Scientist: The target is a helix-turn-helix protein from Hyphomicrobiales, and our binder is a nanobody against a site spanning its helices and loops.

The target sequence is MSKLTAFAKFRPSSGMTLDAVAEIFNVDRKTILRWETGETPLPLKRMGEFERVTGFPPHELRPDLASIFGPPTSRPSKLEKTA

The starting nanobody is QWQLVESGGGLVQAGGSLRLSCTASGFDFSVNLMGWYRQTAGNEREWVAFILDDGRAVYADSVKGRFTISRDNAKNTVYLQMNSLKPEDTAVYYCATRARIGGIPGIYWGQGTPVTVSS

Co-folded model of the target and the binder:
Amino acid sequence: MSKLTAFAKFRPSSGMTLDAVAEIFNVDRKTILRWETGETPLPLKRMGEFERVTGFPPHELRPDLASIFGPPTSRPSKLEKTA
Amino acid sequence: QWQLVESGGGLVQAGGSLRLSCTASGFDFSVNLMGWYRQTAGNEREWVAFILDDGRAVYADSVKGRFTISRDNAKNTVYLQMNSLKPEDTAVYYCATRARIGGIPGIYWGQGTPVTVSS
């Protein structure tokens, strides 16, 4: 439950089949399912691709890493921080 | 403000061909996932095809081998070449993009272009 990321929303909101999504990311169907359930985290090496294709920002795709790499809440122009 | 404007729909006999066009503005067309959906009365929109920024395309099983999606980034235009049309392809066809507008990621689409395939 708490391992779900924004990636879990991509395929259902798009209406694409598992095979189509697997083809987009060039992985097998099982990998897509593991990414959707959170069993396997999205690989960091491909984060730019995930952001481009899905439209979700990296902190929603890997929320477990947002606090490690992001600055604290000291940025004045972006005040909407969510837990 | 962003826009997606479809054209090319019409009436065609079964076995015929149509080419749909969609011109995009107000966002960076060259990096977005672009595609087509279709909708018949009383049903949900059905995904048809998407094309990636690198030109790779994916299709719904019902249209594979008959439809071809392409893009021309210089013209901000995506095309859907529809061959071997069947009456069940009758629908309103919507151009769509996967984008983040106002911070909200989602699928955004235009007004649609009607296609009727007569038997």

What does the site offer?

Colleague: Target F10, M16, I24 and V53 provide nonpolar surface, E23, E51 and R52 provide charges, and a loop runs through G55, F56 and P57. Numbering is sequential along each chain, with no antibody scheme. All structures and binding changes here are computed predictions, not measurements.

Scientist: Does the nanobody bind better with F50A+D54S?

Colleague: Yes, it is predicted to bind better. Framework F50 rests against target M16, which alanine only grazes, while CDR2 position 54 has no lasting contact either way. Binder V31 and L33 gain contacts with target R52 and V53, respectively. Removing the ring may let CDR1 settle closer, though the edits aren't separated. This candidate becomes the parent sequence.

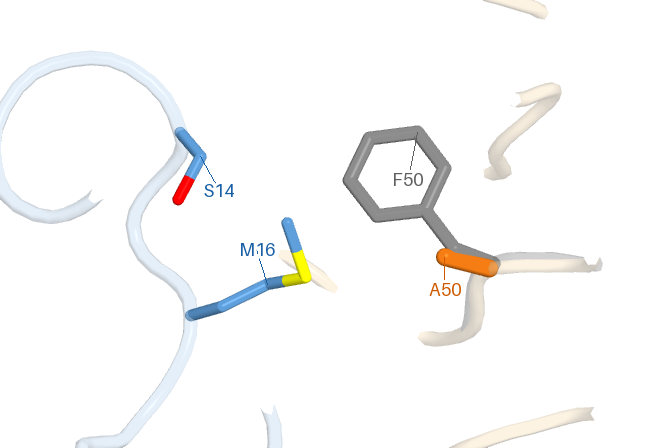
F50A beside target S14 and M16, with the old side chain gray, the new one orange and target residues blue. Here and below, any dashes link polar atoms that lie close in one sampled model; a bond that most other predictions lack is treated as absent in the text.

Scientist: Is L33I+D53W a stronger or weaker binder than the parent sequence?

Colleague: Neither, it is modelled about on par. In CDR1, isoleucine keeps target V53 but loses F10. In CDR2, tryptophan trades a salt bridge with target R52 for packing against R52 and V53, which may offset the losses. Neither edit is kept.

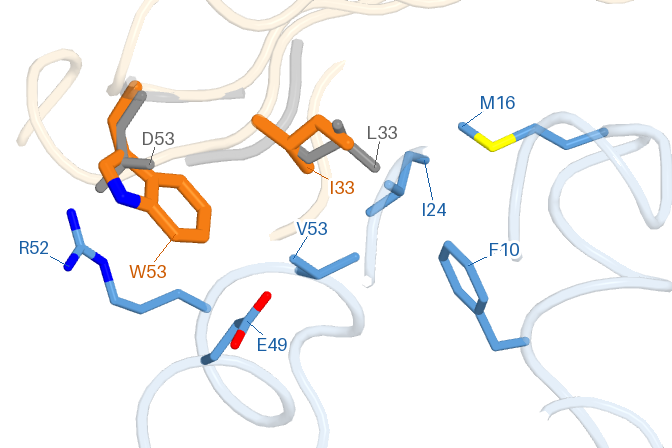
L33I+D53W with target F10, R52 and V53.

Scientist: Does R56E+V58G bind more tightly?

Colleague: No, far less tightly, by prediction. In the parent's CDR2, R56 hydrogen-bonds to the target's E23 backbone, and V58 lies against target A20, E23 and I24. The candidate can't be placed reliably, so its contacts are unknown. Plausibly glutamate repels target E23 while glycine gives up nonpolar packing. The parent sequence stays.

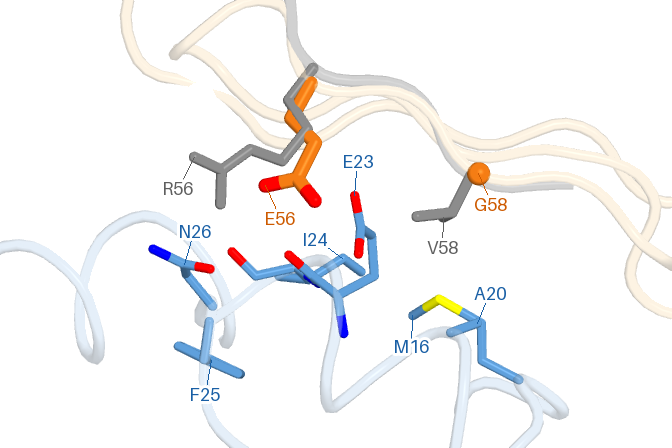
R56E+V58G laid onto the parent's pose, near target A20, E23 and I24.

Scientist: Is G102R harmful or helpful to the complex?

Colleague: Neither, the prediction is roughly neutral. This CDR3 position makes no consistent target contact as glycine or arginine, which probably explains the indifference. It stays glycine.

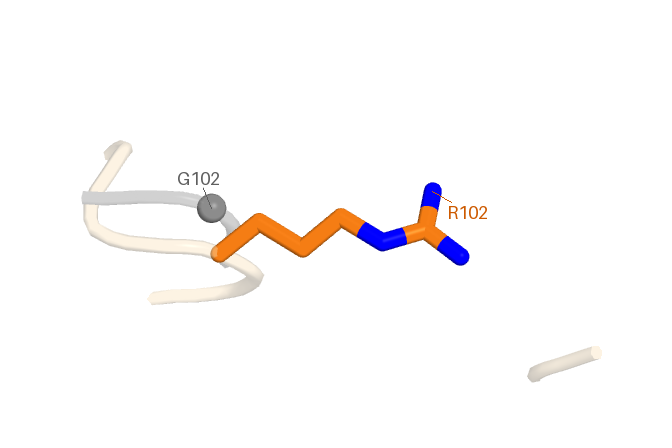
G102R, with no target residue near enough to draw.

Scientist: Does binding improve with R56S+I107L?

Colleague: No, predicted binding is worse. Serine loses the hydrogen bond to the target's E23 backbone, while CDR3 residue 107 only brushes target S13 and S14 in either form. Binder L33 also loses target V53, and binder W47 loses target G15. Either edit could be responsible, and both are dropped.

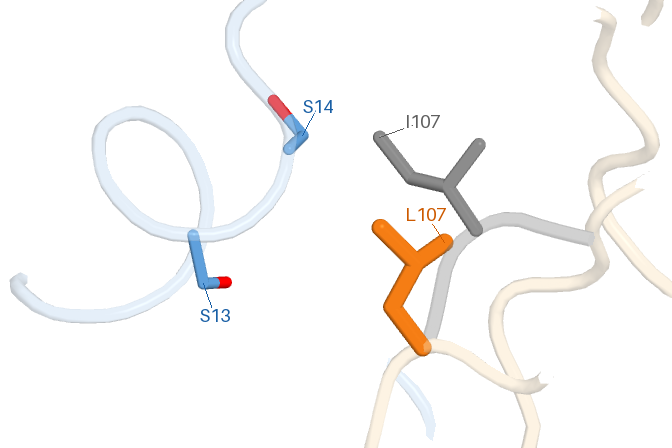
I107L beside target S13 and S14.

Scientist: Is A50W+A99L stronger or weaker than the parent sequence?

Colleague: Much weaker, in the model. Tryptophan presses against target M16, and CDR3 residue 99 loses its faint contact with target G55. The nanobody shifts, gaining some CDR3 packing but losing CDR1 contacts with target F10, R52 and V53. That fits bulk at position 50 holding CDR1 away, although A99L may contribute. Neither carries forward.

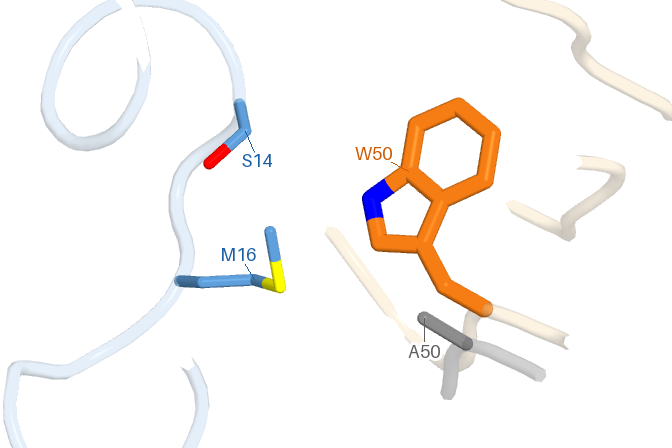
A50W beside target S14 and M16.

Scientist: Does R98I bind more tightly than the parent sequence does?

Colleague: Yes, it is predicted to bind more tightly. In CDR3, arginine hydrogen-bonds to target S13 and the T54 backbone. Isoleucine gives up both bonds but still packs against target F10 and T54. CDR1 contacts rearrange, and binder R100 and P105 gain packing against target G55. A compact hydrophobe may suit this patch because it avoids the cost of partly burying a charge. R98I joins the parent sequence.

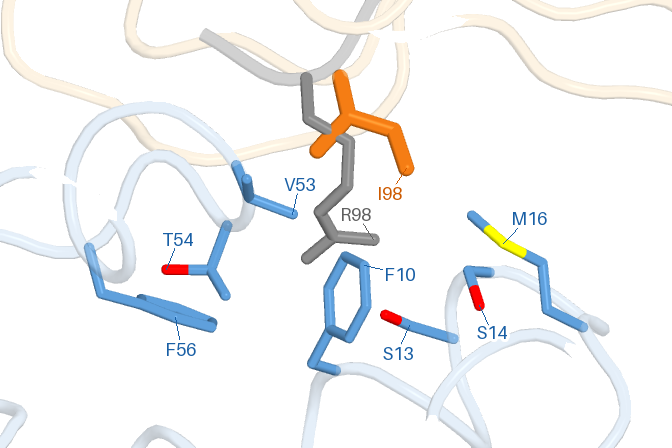
R98I among target F10, S13, S14 and T54.

Scientist: Is R56F+P105Q harmful or helpful?

Colleague: Helpful, as computed. Phenylalanine exchanges the backbone hydrogen bond for packing across target E23 and I24. In CDR3, glutamine retains proline's contacts with target G55 and F56 and adds a hydrogen bond to the target's T54 backbone. Binder L33 loses its packing against target M16. This pair alone can't show which edit matters, and both enter the parent sequence.

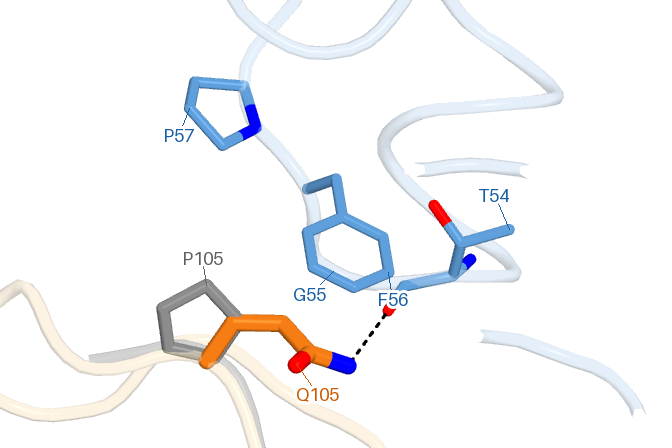
P105Q beside target T54, G55, F56 and P57.

Scientist: Does the nanobody bind better with F56H+Q105V?

Colleague: No, it is expected to bind worse. Histidine hydrogen-bonds to target E23 but loses I24. Valine still meets target G55 and F56, but its side chain cannot hydrogen-bond to the T54 backbone. Either loss could matter, and the parent sequence stands.

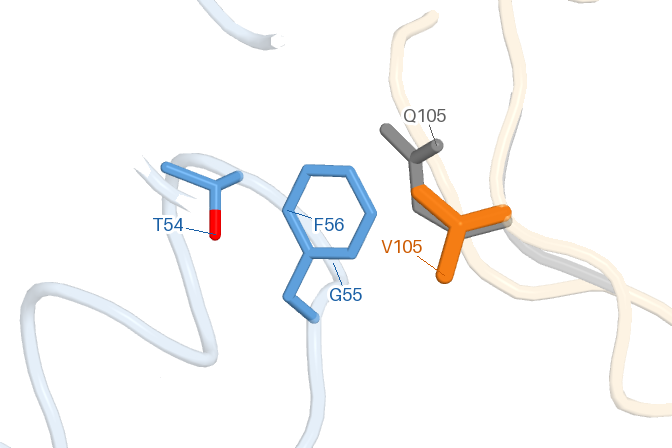
Q105V beside target T54, G55 and F56.

Scientist: Is F56R alone stronger or weaker?

Colleague: Neither, its predicted binding is about level. Arginine recovers the bond to the target's E23 backbone in place of the ring's packing. Since undoing R56F costs so little, P105Q probably supplies the gain from that earlier pair. The parent sequence keeps phenylalanine.

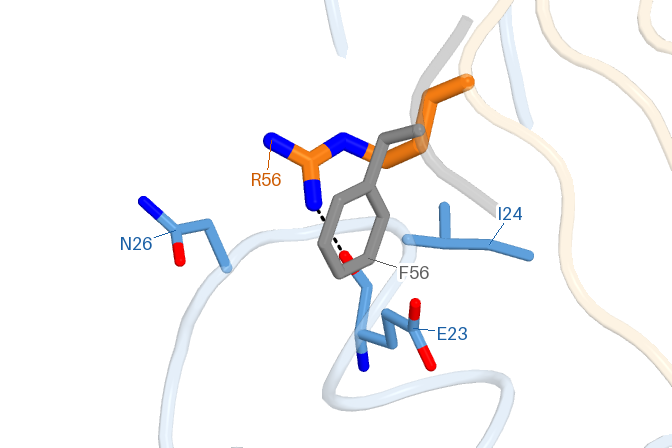
F56R near target E23, I24 and N26.

Scientist: Does F56M+I98L hold the target more tightly?

Colleague: No, far less tightly in the prediction. Methionine preserves contact with target E23 and I24, but leucine keeps only target F10, losing S14 and T54. Binder R100 also loses its bond to the target's G55 backbone and switches its salt bridge from target E51 to E60. This suggests that side-chain shape at 98 matters, though I98L isn't isolated. Both edits are left behind.

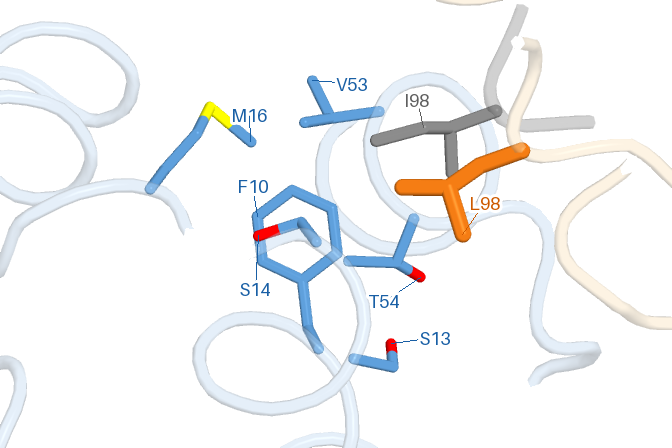
I98L among target F10, S14 and T54.

Scientist: Does D53Q+I98F help or harm the complex?

Colleague: It is predicted to harm it greatly. Neutral glutamine loses the salt bridge with target R52. Phenylalanine reaches target F10 and S14 but not T54, and binder R100 again loses its bonds to target E51 and G55. The missing charge, the bulkier ring or both may be responsible, so the parent sequence is unchanged.

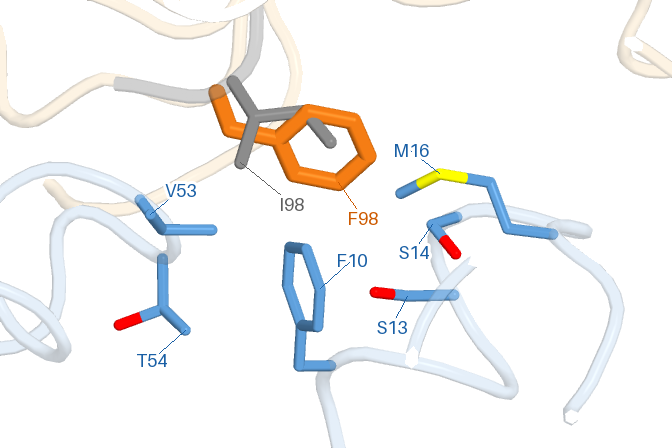
I98F among target F10, S14 and T54.

Scientist: Is binding better with F56W?

Colleague: No, it is modelled as about the same. Tryptophan only skims target E23 and no longer covers I24, suggesting that the ring's packing here contributes little. The edit isn't kept.

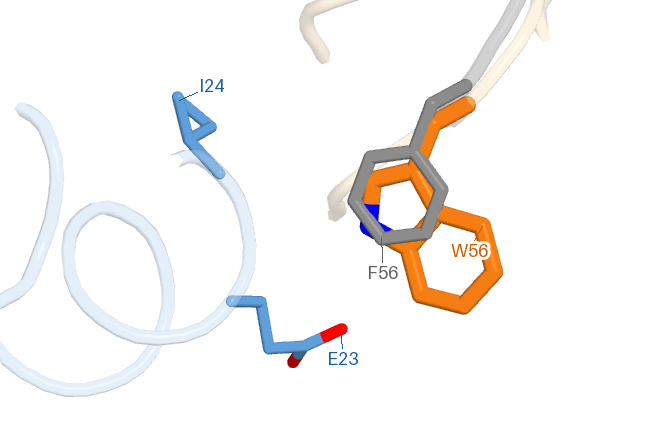
F56W beside target E23 and I24.

Scientist: Is the F56Y+I98E candidate stronger or weaker?

Colleague: Far weaker, by prediction, with no dependable pose to read contacts from. Tyrosine adds just a hydroxyl to the ring facing target E23 and I24, whereas glutamate puts a charge where isoleucine meets target F10, S14 and T54. Burying that charge is the likelier problem, but this remains an inference. Neither edit is adopted.

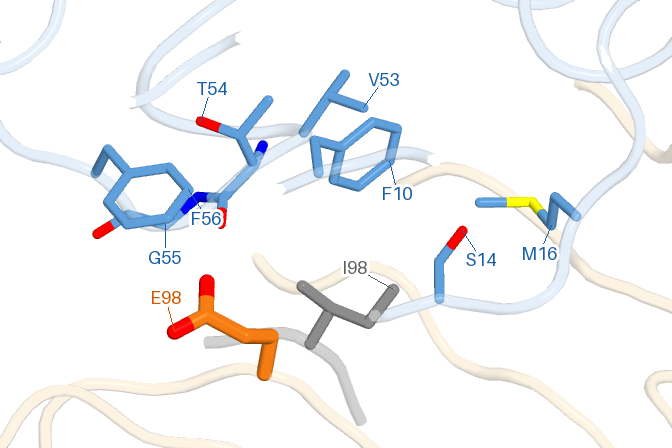
I98E laid onto the parent's pose, near target F10, S14 and T54.

Scientist: Does L33N+R100K bind more tightly?

Colleague: No, less tightly, as modelled. Asparagine replaces leucine's light contacts with hydrogen bonds to the target backbone at R52 and V53. In CDR3, lysine still lies against target G55 and P57, but pairs with E60 instead of E51 and lacks the G55 hydrogen bond. The pose shifts, and binder I98 loses target T54. Positive charge alone may not replace arginine's branched bonding group, though L33N could also matter. The parent sequence stays.

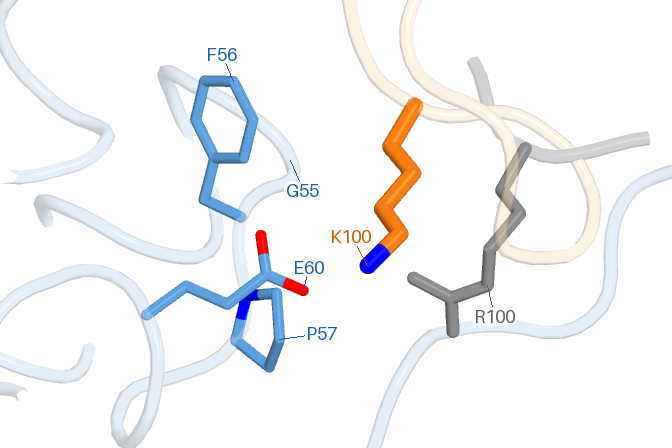
R100K near target G55, P57 and E60, with the parent laid onto the new pose.

Scientist: Is L33V+R100A harmful or helpful?

Colleague: Harmful, according to the prediction. Valine sits against target V53, but alanine loses the salt bridge with target E51, the G55 hydrogen bond and the P57 contact. The nanobody shifts, and its V58 leaves target E23. Arginine again looks like an anchor, though position 33 changes too. Neither edit is retained.

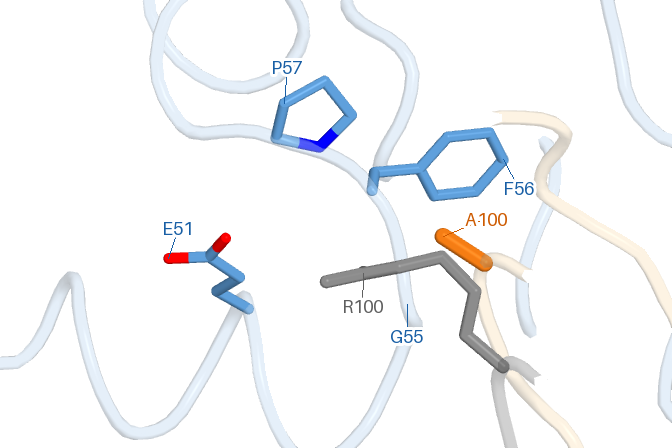
R100A near target E51, G55 and P57.

Scientist: Which candidate ranks highest overall?

Colleague: The one carrying F50A+D54S+R56F+R98I+P105Q. It is predicted to bind far better than the start, with a confidently modelled interface.

Its sequence is QWQLVESGGGLVQAGGSLRLSCTASGFDFSVNLMGWYRQTAGNEREWVAAILDSGFAVYADSVKGRFTISRDNAKNTVYLQMNSLKPEDTAVYYCATIARIGGIQGIYWGQGTPVTVSS

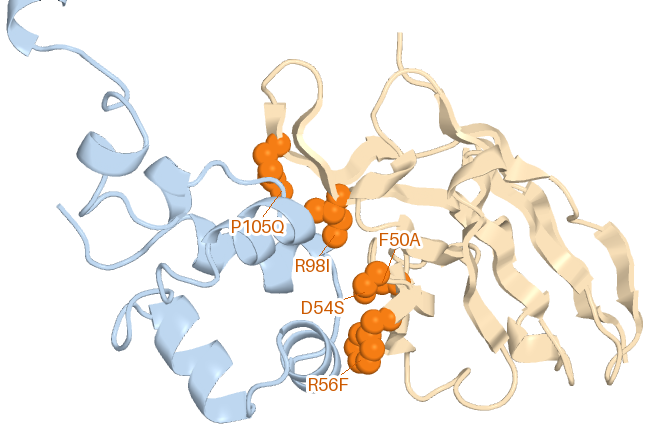
The whole complex, with the target pale blue, the binder pale orange and side chains that differ from the start as orange spheres.

Scientist: So what does this target want from a binder?

Colleague: The predictions favor a CDR3 with isoleucine at 98 against target F10, S14 and T54, arginine at 100 linking target E51 to the G55 backbone, and glutamine at 105 bonding to the target's T54 backbone. Around these, binder Y37 hydrogen-bonds to the target's S14 backbone, binder D53 pairs with target R52, and the binder's hydrophobic W47, L52 and V58 together cover target M16, A20, I24 and V53.

They also lean toward a small residue at binder position 50, while 56 accepts arginine, phenylalanine or tryptophan about equally. What they disfavor is less certain, because it rests on paired edits: bulk at 50, an acid at 56 with glycine at 58, leucine, phenylalanine or glutamate at 98, and giving up the arginine at 100.